Biochemist: This site on HPr, a phosphocarrier protein from Bacillaceae, mixes exposed nonpolar side chains with charges of both signs. How does an antibody Fv cover the former while giving the latter partners?

The target: MIERQITISIENGLHARPAAELVKKLNQFKSTVSFYDGEKKINPKSVLSMMTSSIKQGQTIRVVVDGIDEEETMDWLTNNL

The starting Fv: VH: EVQLVQSGAEVKKPGASVKVSCKASGYTSNDFFMYWVRQAPGQGLEWIGEIFILLGLANFNEKFKSRATLTVDTSTSTAYLELSSLRSEDTAVYYCAREDDDIYWGQGTLVTVSS VL: DIQMTQSPSSLSASVGDRVTITCKASQNINRFLAWFQQKPGKAPKGLIRSANTLVSGVPSRFSGSGSGTDFTLTISSLQPEDFATYYCQQGNSYPQTFGQGTKVEIK

Computed backbone of the complex, before any changes:
Amino acid sequence: MIERQITISIENGLHARPAAELVKKLNQFKSTVSFYDGEKKINPKSVLSMMTSSIKQGQTIRVVVDGIDEEETMDWLTNNL
Amino acid sequence: EVQLVQSGAEVKKPGASVKVSCKASGYTSNDFFMYWVRQAPGQGLEWIGEIFILLGLANFNEKFKSRATLTVDTSTSTAYLELSSLRSEDTAVYYCAREDDDIYWGQGTLVTVSS
Amino acid sequence: DIQMTQSPSSLSASVGDRVTITCKASQNINRFLAWFQQKPGKAPKGLIRSANTLVSGVPSRFSGSGSGTDFTLTISSLQPEDFATYYCQQGNSYPQTFGQGTKVEIK
């Protein structure tokens, strides 16, 4: 299990189309992934969870990844959020 | 395989409204976006807006926001674009497109606005 | 609005040629870029999503690369069915916008 703070660089944040694309990619990884906006847990493998989040560009979130490909998954997230 | 089938060509007078349908088949869930795009004769492509089918949440190009309505009927797997206050420059082929794991486009609906 | 500029606007090529089309965004769009093909009188056909992910059923001679502002579509060995107009589309920012198109013609 690995944990990292990530600042969102996506121009409009984690909404609509960016959220849908991230969900598609993250579902290709085997690791469990959680995003935390303070105490609010967001499941980034769920389009519904992502669409109901209010994560914005410039916001820092806590990302937790746990699984056999956790390093690959976290590296991808760091380079793509 | 996902297929998008659109309603037939329309001829309208200025000031009228048009409603284009886009029926989707071959998909298993509603957690995707349907996009609407138009192409005027001999021109490039112009994005009108999108709707997240599961929640009915729509986002529009500001150019169209006052005249465009996007709706969905999940029971028939059909999305709709309604465009009101038509003018001659609205003459175009209107496309729906779906993006989830892949990209699918409808066959297009020609809307002609003439006096 | 984000402007998407394709280069070239048109090109002439022969079957078997390697074709490269570029798309430049006026600001960062990360990887939220798609490529599609359109033939006269036909609907567009998706080729590439997320800058470099091949759409199902699209031949492997098509590839995409890039991130940020500079993107490339490559056809490694042009086939007769590839003569068409190609468009890029950004999905990072509202309104989503398209390149002006690149017409690939037979030489």

Structural biologist: Every structure and effect here is a computational prediction, with no binding measurements behind it. H: and L: mark the antibody's heavy and light chains, each numbered sequentially; unprefixed residues are HPr's. Each mutant is compared with the parent sequence, the best so far.

Biochemist: What does H:F33L/H:L55I/L:Q96L do?

Structural biologist: H:Phe33 rests on Ala16, Ala20 and Met51, H:Leu55 meets Leu48, and L:Gln96 hydrogen-bonds to Arg17. The mutant ranks worse. It has no reliable pose, but losing a ring and a polar partner for arginine could both matter.

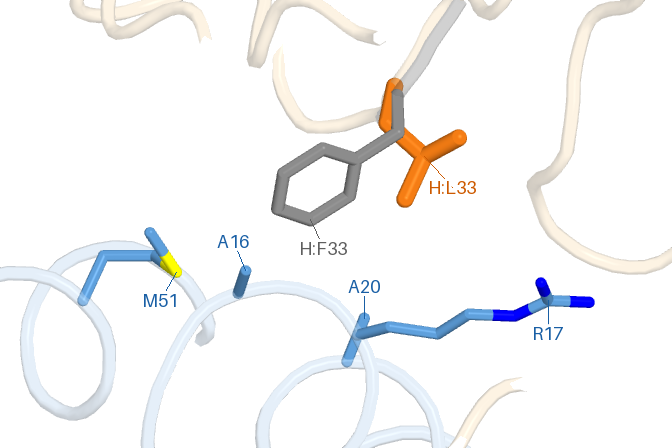
H:F33L overlaid on the parent pose near Ala16, Arg17, Ala20 and Met51, with the old side chain gray, the new orange and target residues blue. Here and below, any dashes link polar atoms that lie close in one sampled model; the text follows the consensus of the predictions, so the two can differ.

Biochemist: And H:D31T/L:F32Y/L:G91N?

Structural biologist: L:Phe32 lies against Ile10, Pro18 and Glu21, while H:Asp31 grazes Val47 and L:Gly91 grazes Arg17 and Pro18. Predicted binding is reduced. The geometry is uncertain; perhaps the added polar groups are costly to bury.

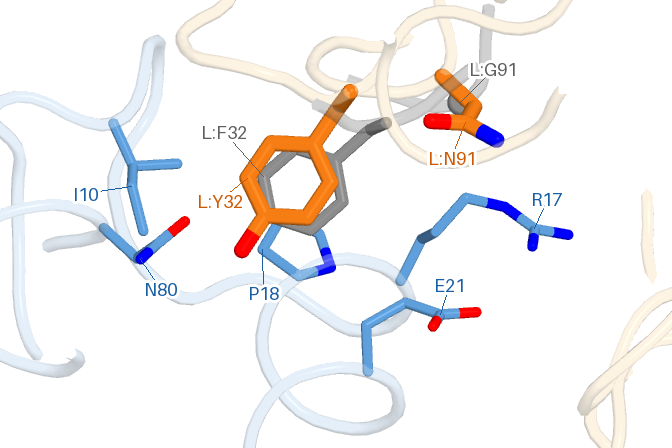
L:F32Y/L:G91N beside Ile10, Arg17, Pro18 and Glu21.

Biochemist: What about H:F52I/H:N59Y/L:R31N?

Structural biologist: H:Phe52 covers Val47 and Met51, H:Asn59 has no stable contact, and L:Arg31 hydrogen-bonds to Asn80. Predicted affinity decreases. Without a trustworthy pose, I can only suggest that isoleucine covers that nonpolar patch less fully.

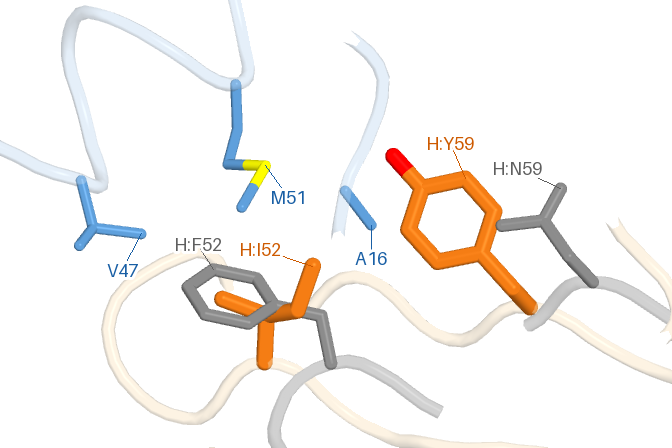
H:F52I/H:N59Y with Ala16, Val47 and Met51.

Biochemist: How does H:Y35R/H:E99R/L:F32Y/L:S50N fare?

Structural biologist: Arg17 has a hydrogen bond with H:Tyr35 and a salt bridge with H:Glu99. Glu21 touches L:Phe32 and hydrogen-bonds to L:Ser50. This one ranks worse, and its placement is unclear. Two arginines replacing Arg17's partners would probably repel it.

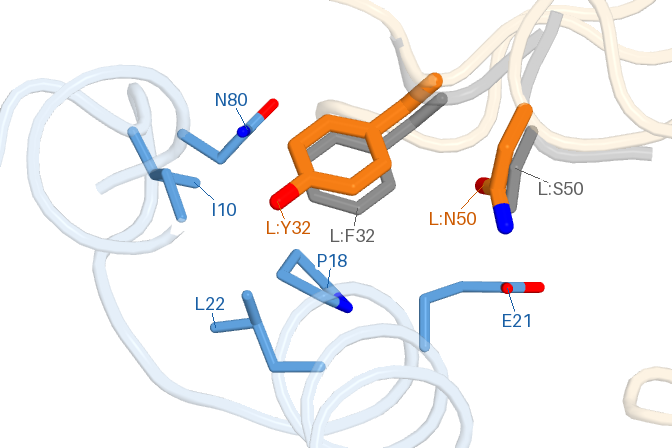
L:F32Y/L:S50N overlaid on the parent pose near Ile10, Pro18 and Glu21.

Biochemist: And H:E99R/L:N30M/L:F32H/L:S93H?

Structural biologist: H:Glu99 pairs with Arg17, L:Asn30 skims Ser9 through Glu11, L:Phe32 covers Ile10 and Pro18, and L:Ser93 hydrogen-bonds to Glu11. Predicted binding is reduced, with no dependable pose. Charge reversal beside Arg17 is again a suspect, though it is not isolated.

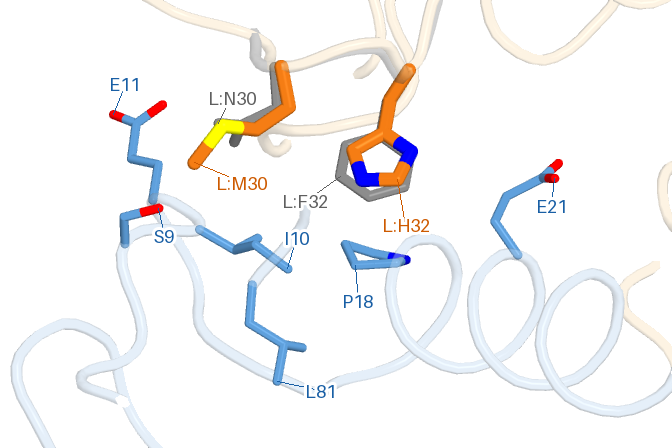
L:F32H/L:N30M overlaid on the parent pose near Ser9, Ile10, Glu11 and Pro18.

Biochemist: What happens with L:N30V/L:R31I/L:F32M?

Structural biologist: These CDR-L1 neighbors respectively skim the Ile10 loop, bond to Asn80, and cover Ile10, Pro18 and Glu21. Predicted binding is essentially unchanged, so the parent sequence stays. L:Met32 still covers Pro18 and Glu21, L:Val30 brushes Asn80, and L:Ile31 brushes Trp76 and Asn80. Flexible, nonpolar methionine apparently can stand in for the ring here.

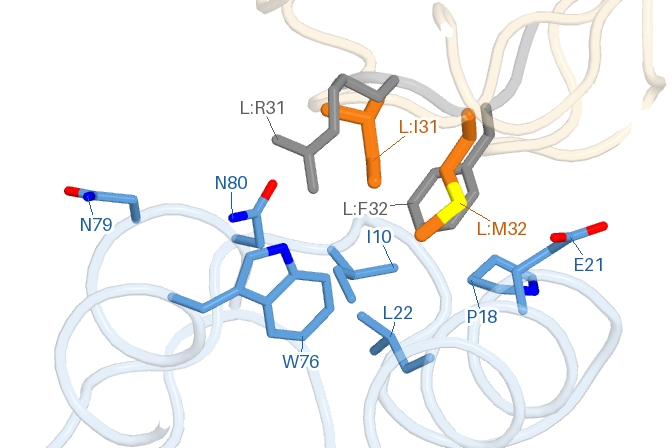
L:F32M/L:R31I among Pro18, Glu21, Trp76 and Asn80.

Biochemist: And H:F33W/H:Y35D/H:E99V?

Structural biologist: H:Phe33 sits on Ala16, Ala20 and Met51, and the other two hold Arg17. Predicted affinity decreases. No clear pose emerges, but valine cannot form a salt bridge, and tryptophan may crowd the alanines.

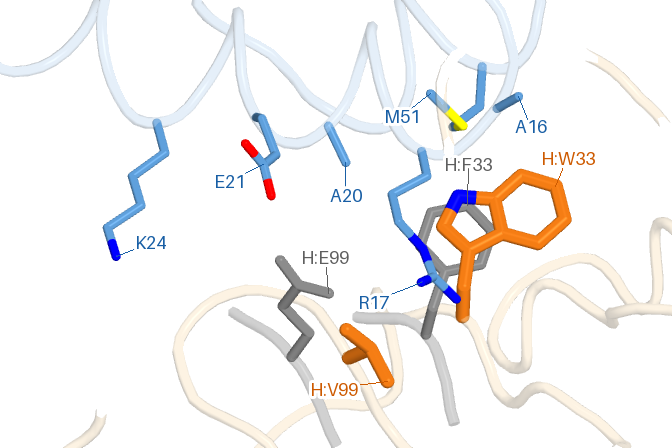
H:F33W/H:E99V near Ala16, Arg17, Ala20 and Met51.

Biochemist: What does L:N30S/L:G91T do?

Structural biologist: Both original residues make marginal contacts, L:Asn30 with the Ile10 loop and L:Gly91 with Arg17 and Pro18. The mutant ranks about the same and is not kept. L:Thr91 leans on Arg17, but L:Gln96 loses its hydrogen bond there and L:Ser30 makes no lasting contact. Gains and losses may cancel.

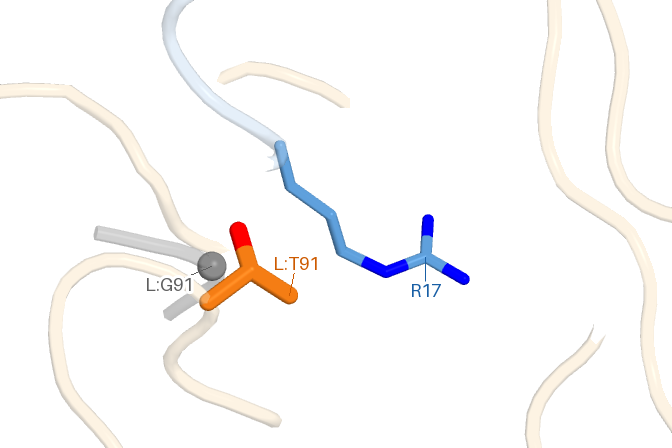
L:G91T next to Arg17.

Biochemist: How about L:F32W/L:N92R/L:S93Q?

Structural biologist: L:Phe32 covers the Pro18 patch. L:Asn92 and L:Ser93 hydrogen-bond to Glu11, and L:Asn92 also has a backbone bond with Asn12. Predicted binding is reduced. The new contacts are uncertain, though three larger side chains may not fit.

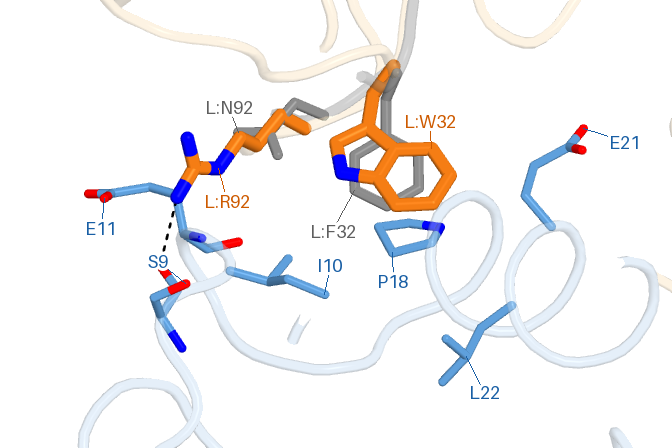
L:N92R/L:F32W near Ile10, Glu11, Pro18 and Glu21.

Biochemist: And H:I53V/L:R31F/L:G91T?

Structural biologist: H:Ile53 has no stable contact, L:Arg31 bonds to Asn80, and L:Gly91 grazes Arg17 and Pro18. Predicted binding is improved, and this becomes the parent sequence. L:Phe31 nestles among Glu21, Leu22, Lys25, Trp76 and Asn80, L:Thr91 meets Arg17, and L:Asn52 and L:Thr53 gain hydrogen bonds to Lys25. A ring plausibly suits this partly nonpolar surface better than a positive charge near Lys25, although its contribution is not isolated.

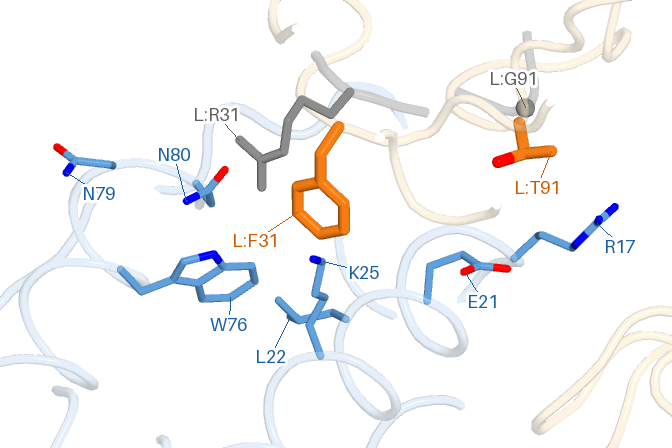
L:R31F/L:G91T with Arg17, Leu22, Lys25, Trp76 and Asn80.

Biochemist: What follows from H:F33L/L:F31H/L:R49Y?

Structural biologist: H:Phe33 covers Ala16, Arg17, Ala20 and Met51, and L:Phe31 occupies the Trp76 patch. The framework residue L:Arg49 salt-bridges Glu21 while lying against Lys24. Predicted affinity decreases sharply. There is no reliable pose; weakening two nonpolar contacts while removing a salt bridge could explain the drop.

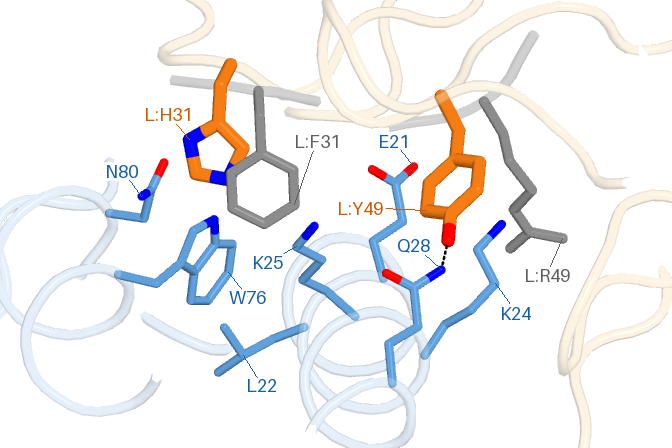
L:F31H/L:R49Y near Glu21, Leu22, Lys24 and Trp76.

Biochemist: And H:E99D/L:T91L?

Structural biologist: H:Glu99 salt-bridges Arg17 but sits near the like-charged Glu21, and L:Thr91 touches Arg17. The mutant ranks better, and both changes carry forward. H:Asp99 keeps the bridge and now also presses against Arg17, still near Glu21. L:Leu91 contacts Arg17, and H:Asp100 gains a backbone hydrogen bond with Lys24. The shorter acid and larger nonpolar group may together fit the arginine more snugly.

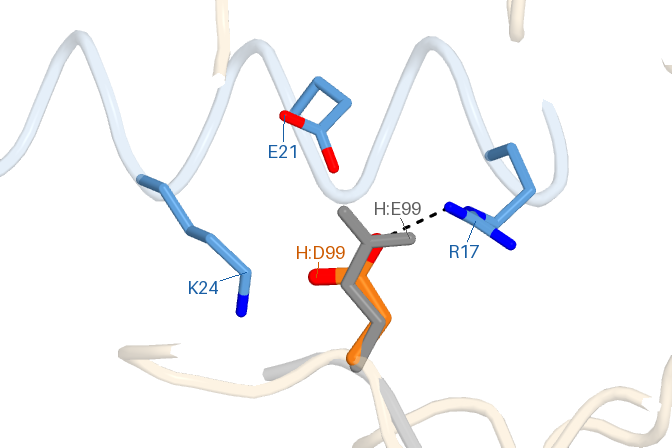
H:E99D with Arg17, Glu21 and Lys24.

Biochemist: What about H:D31I/L:F32R/L:R49V?

Structural biologist: H:Asp31 grazes Val47, L:Phe32 covers Ile10, Pro18 and Glu21, and L:Arg49 pairs with Glu21. This ranks far worse and cannot be placed with confidence. Putting a charge on a largely nonpolar patch and removing Glu21's partner are both plausible costs.

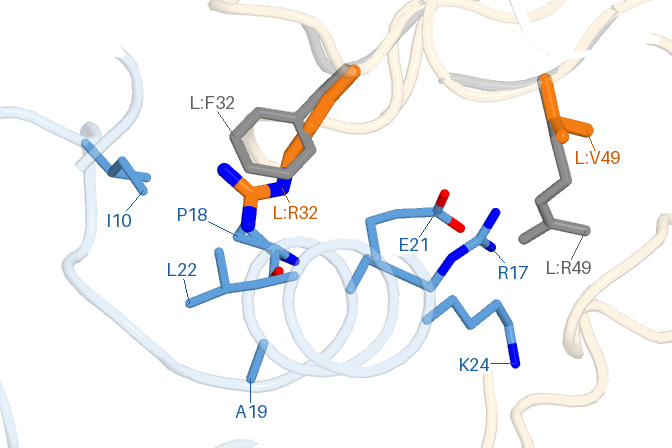
L:F32R/L:R49V overlaid on the parent pose near Ile10, Pro18, Glu21 and Lys24.

Biochemist: And H:D99E/L:N30F/L:L91T/L:N92F?

Structural biologist: H:Asp99 and L:Leu91 contact Arg17, L:Asn30 brushes Ile10, and L:Asn92 hydrogen-bonds to Glu11. Predicted binding is reduced. L:Phe30 reaches Ser9 and Asn80, and L:Phe92 lies on Ile10 and Glu11, while L:Phe32 loses Ile10. The rings may compete for space, or restoring H:Glu99 and L:Thr91 may simply give back the earlier gain.

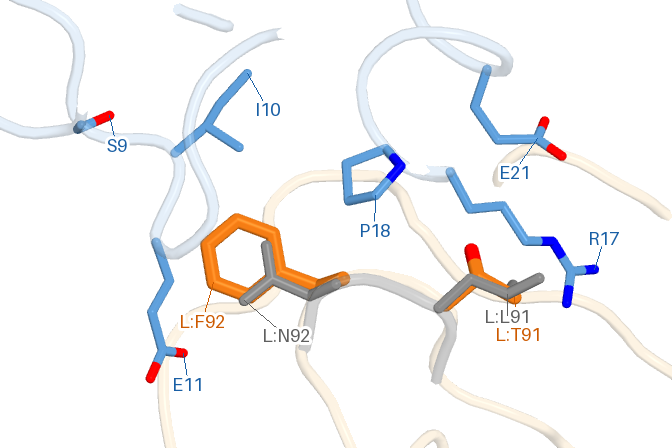
L:N92F/L:L91T beside Ile10, Glu11 and Arg17.

Biochemist: How does H:D31E/L:N30Y/L:N52D/L:V55L fare?

Structural biologist: H:Asp31 and L:Asn30 only brush Val47 and Ile10, respectively. L:Asn52 hydrogen-bonds to Lys25, and L:Val55 has no stable contact. Predicted affinity increases, giving a new parent sequence. L:Tyr30 lies along Ile10 and Glu11 and hydrogen-bonds to the latter's backbone, while L:Asp52 salt-bridges Lys25. H:Glu31 remains peripheral and L:Leu55 unengaged. Elsewhere, H:Asp100 trades its backbone bond for a salt bridge with Lys24 and L:Thr53 bonds to Gln28, though some packing around Arg17 is lost. Better loop coverage and lysine pairing probably outweigh that.

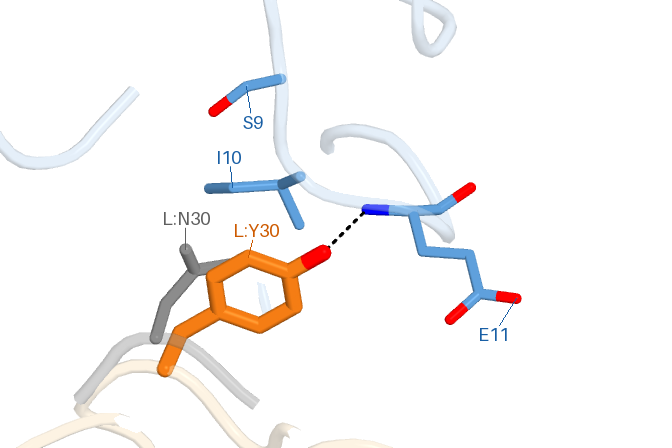
L:N30Y alongside Ser9, Ile10 and Glu11.

Biochemist: And L:F32I/L:S50Y/L:Q96W?

Structural biologist: L:Phe32 covers Ile10, Pro18 and Glu21. In this parent, L:Ser50 only skims Glu21 and Lys25, and L:Gln96 skims Arg17. Predicted binding is greatly reduced. L:Tyr50 contacts Glu21, Lys24 and Lys25, and L:Trp96 contacts Arg17 and Pro18, but L:Ile32 misses Ile10 and L:Tyr30 swaps its Glu11 backbone bond for one to Ser9. Bulky rings may shield the charges from water without compensating them.

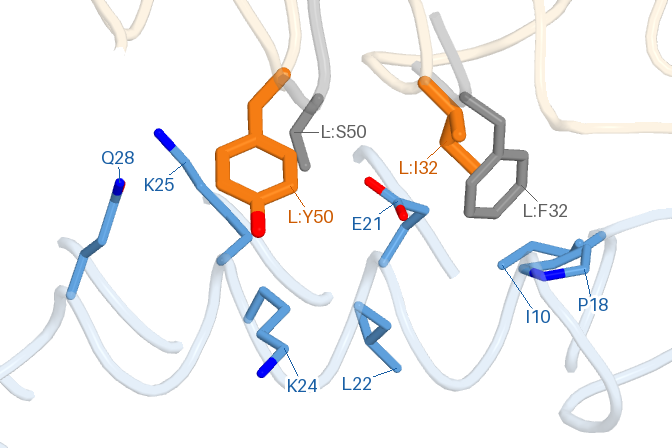
L:F32I/L:S50Y with Ile10, Pro18, Glu21, Lys24 and Lys25.

Biochemist: What does H:A58L/H:N59L/L:N92A do?

Structural biologist: Neither heavy-chain residue has a stable contact, and L:Asn92 has a backbone hydrogen bond with Asn12. The mutant ranks better and is kept. H:Leu59 just reaches Ala16, and L:Ala92 grazes Asn12 and Pro18, which hardly explains the gain. The effect may be indirect, since H:Phe33 gains packing against Ala16, and H:Tyr35 and H:Glu50 regain it against Arg17.

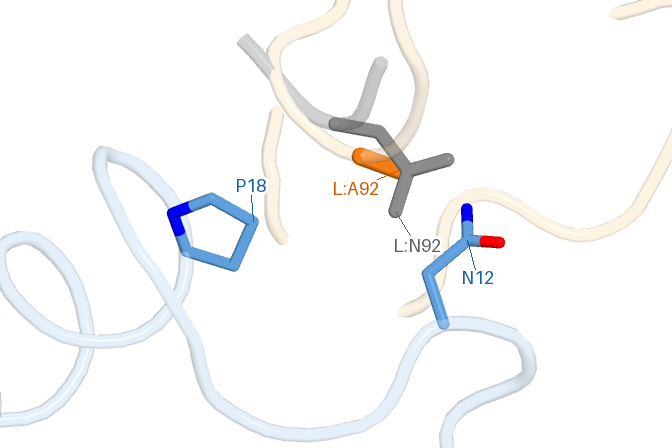
L:N92A near Asn12 and Pro18.

Biochemist: Which design is best overall?

Structural biologist: That one, which ranks far better than the start and has a confidently predicted interface. It carries H:D31E/H:I53V/H:A58L/H:N59L/H:E99D and L:N30Y/L:R31F/L:N52D/L:V55L/L:G91L/L:N92A.

Its sequence: VH: EVQLVQSGAEVKKPGASVKVSCKASGYTSNEFFMYWVRQAPGQGLEWIGEIFVLLGLLLFNEKFKSRATLTVDTSTSTAYLELSSLRSEDTAVYYCARDDDDIYWGQGTLVTVSS VL: DIQMTQSPSSLSASVGDRVTITCKASQNIYFFLAWFQQKPGKAPKGLIRSADTLLSGVPSRFSGSGSGTDFTLTISSLQPEDFATYYCQQLASYPQTFGQGTKVEIK

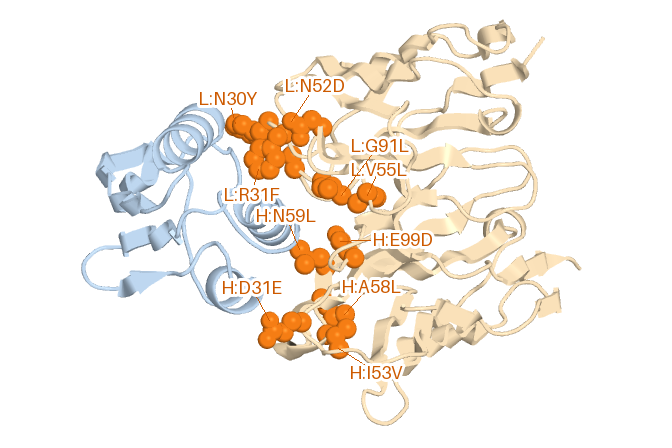
The final complex, with HPr pale blue, the Fv pale orange and side chains that differ from the start as orange spheres.

Biochemist: So what does this target want from a binder?

Structural biologist: The predictions favor complementary charges flanked by nonpolar cover. Arg17 takes the acids H:Asp99 and H:Glu50, with H:Tyr35 packing alongside and L:Gln96 supplying a hydrogen bond. Glu21 takes L:Arg49 and the small, polar L:Ser50, with L:Leu91 against it. Lys24 and Lys25 pair with H:Asp101 and L:Asp52.

Around them, the favored design puts H:Phe33 on Ala16, Ala20 and Met51, H:Phe52 on Val47 and Met51, and H:Leu54 and H:Leu55 on Leu48. In CDR-L1, L:Tyr30 bonds to the target loop's backbone, L:Phe31 covers Leu22 and Trp76, and L:Phe32 covers Ile10 and Pro18.

Because the changes come in groups, individual penalties are inferences. Still, the predictions argue against replacing Arg17's partners with positive charges, removing L:Arg49, exchanging H:Phe33, or crowding the charged helix with large rings. At L:Phe32, only the mutant carrying methionine holds its rank; those with more polar, larger or branched replacements all rank worse.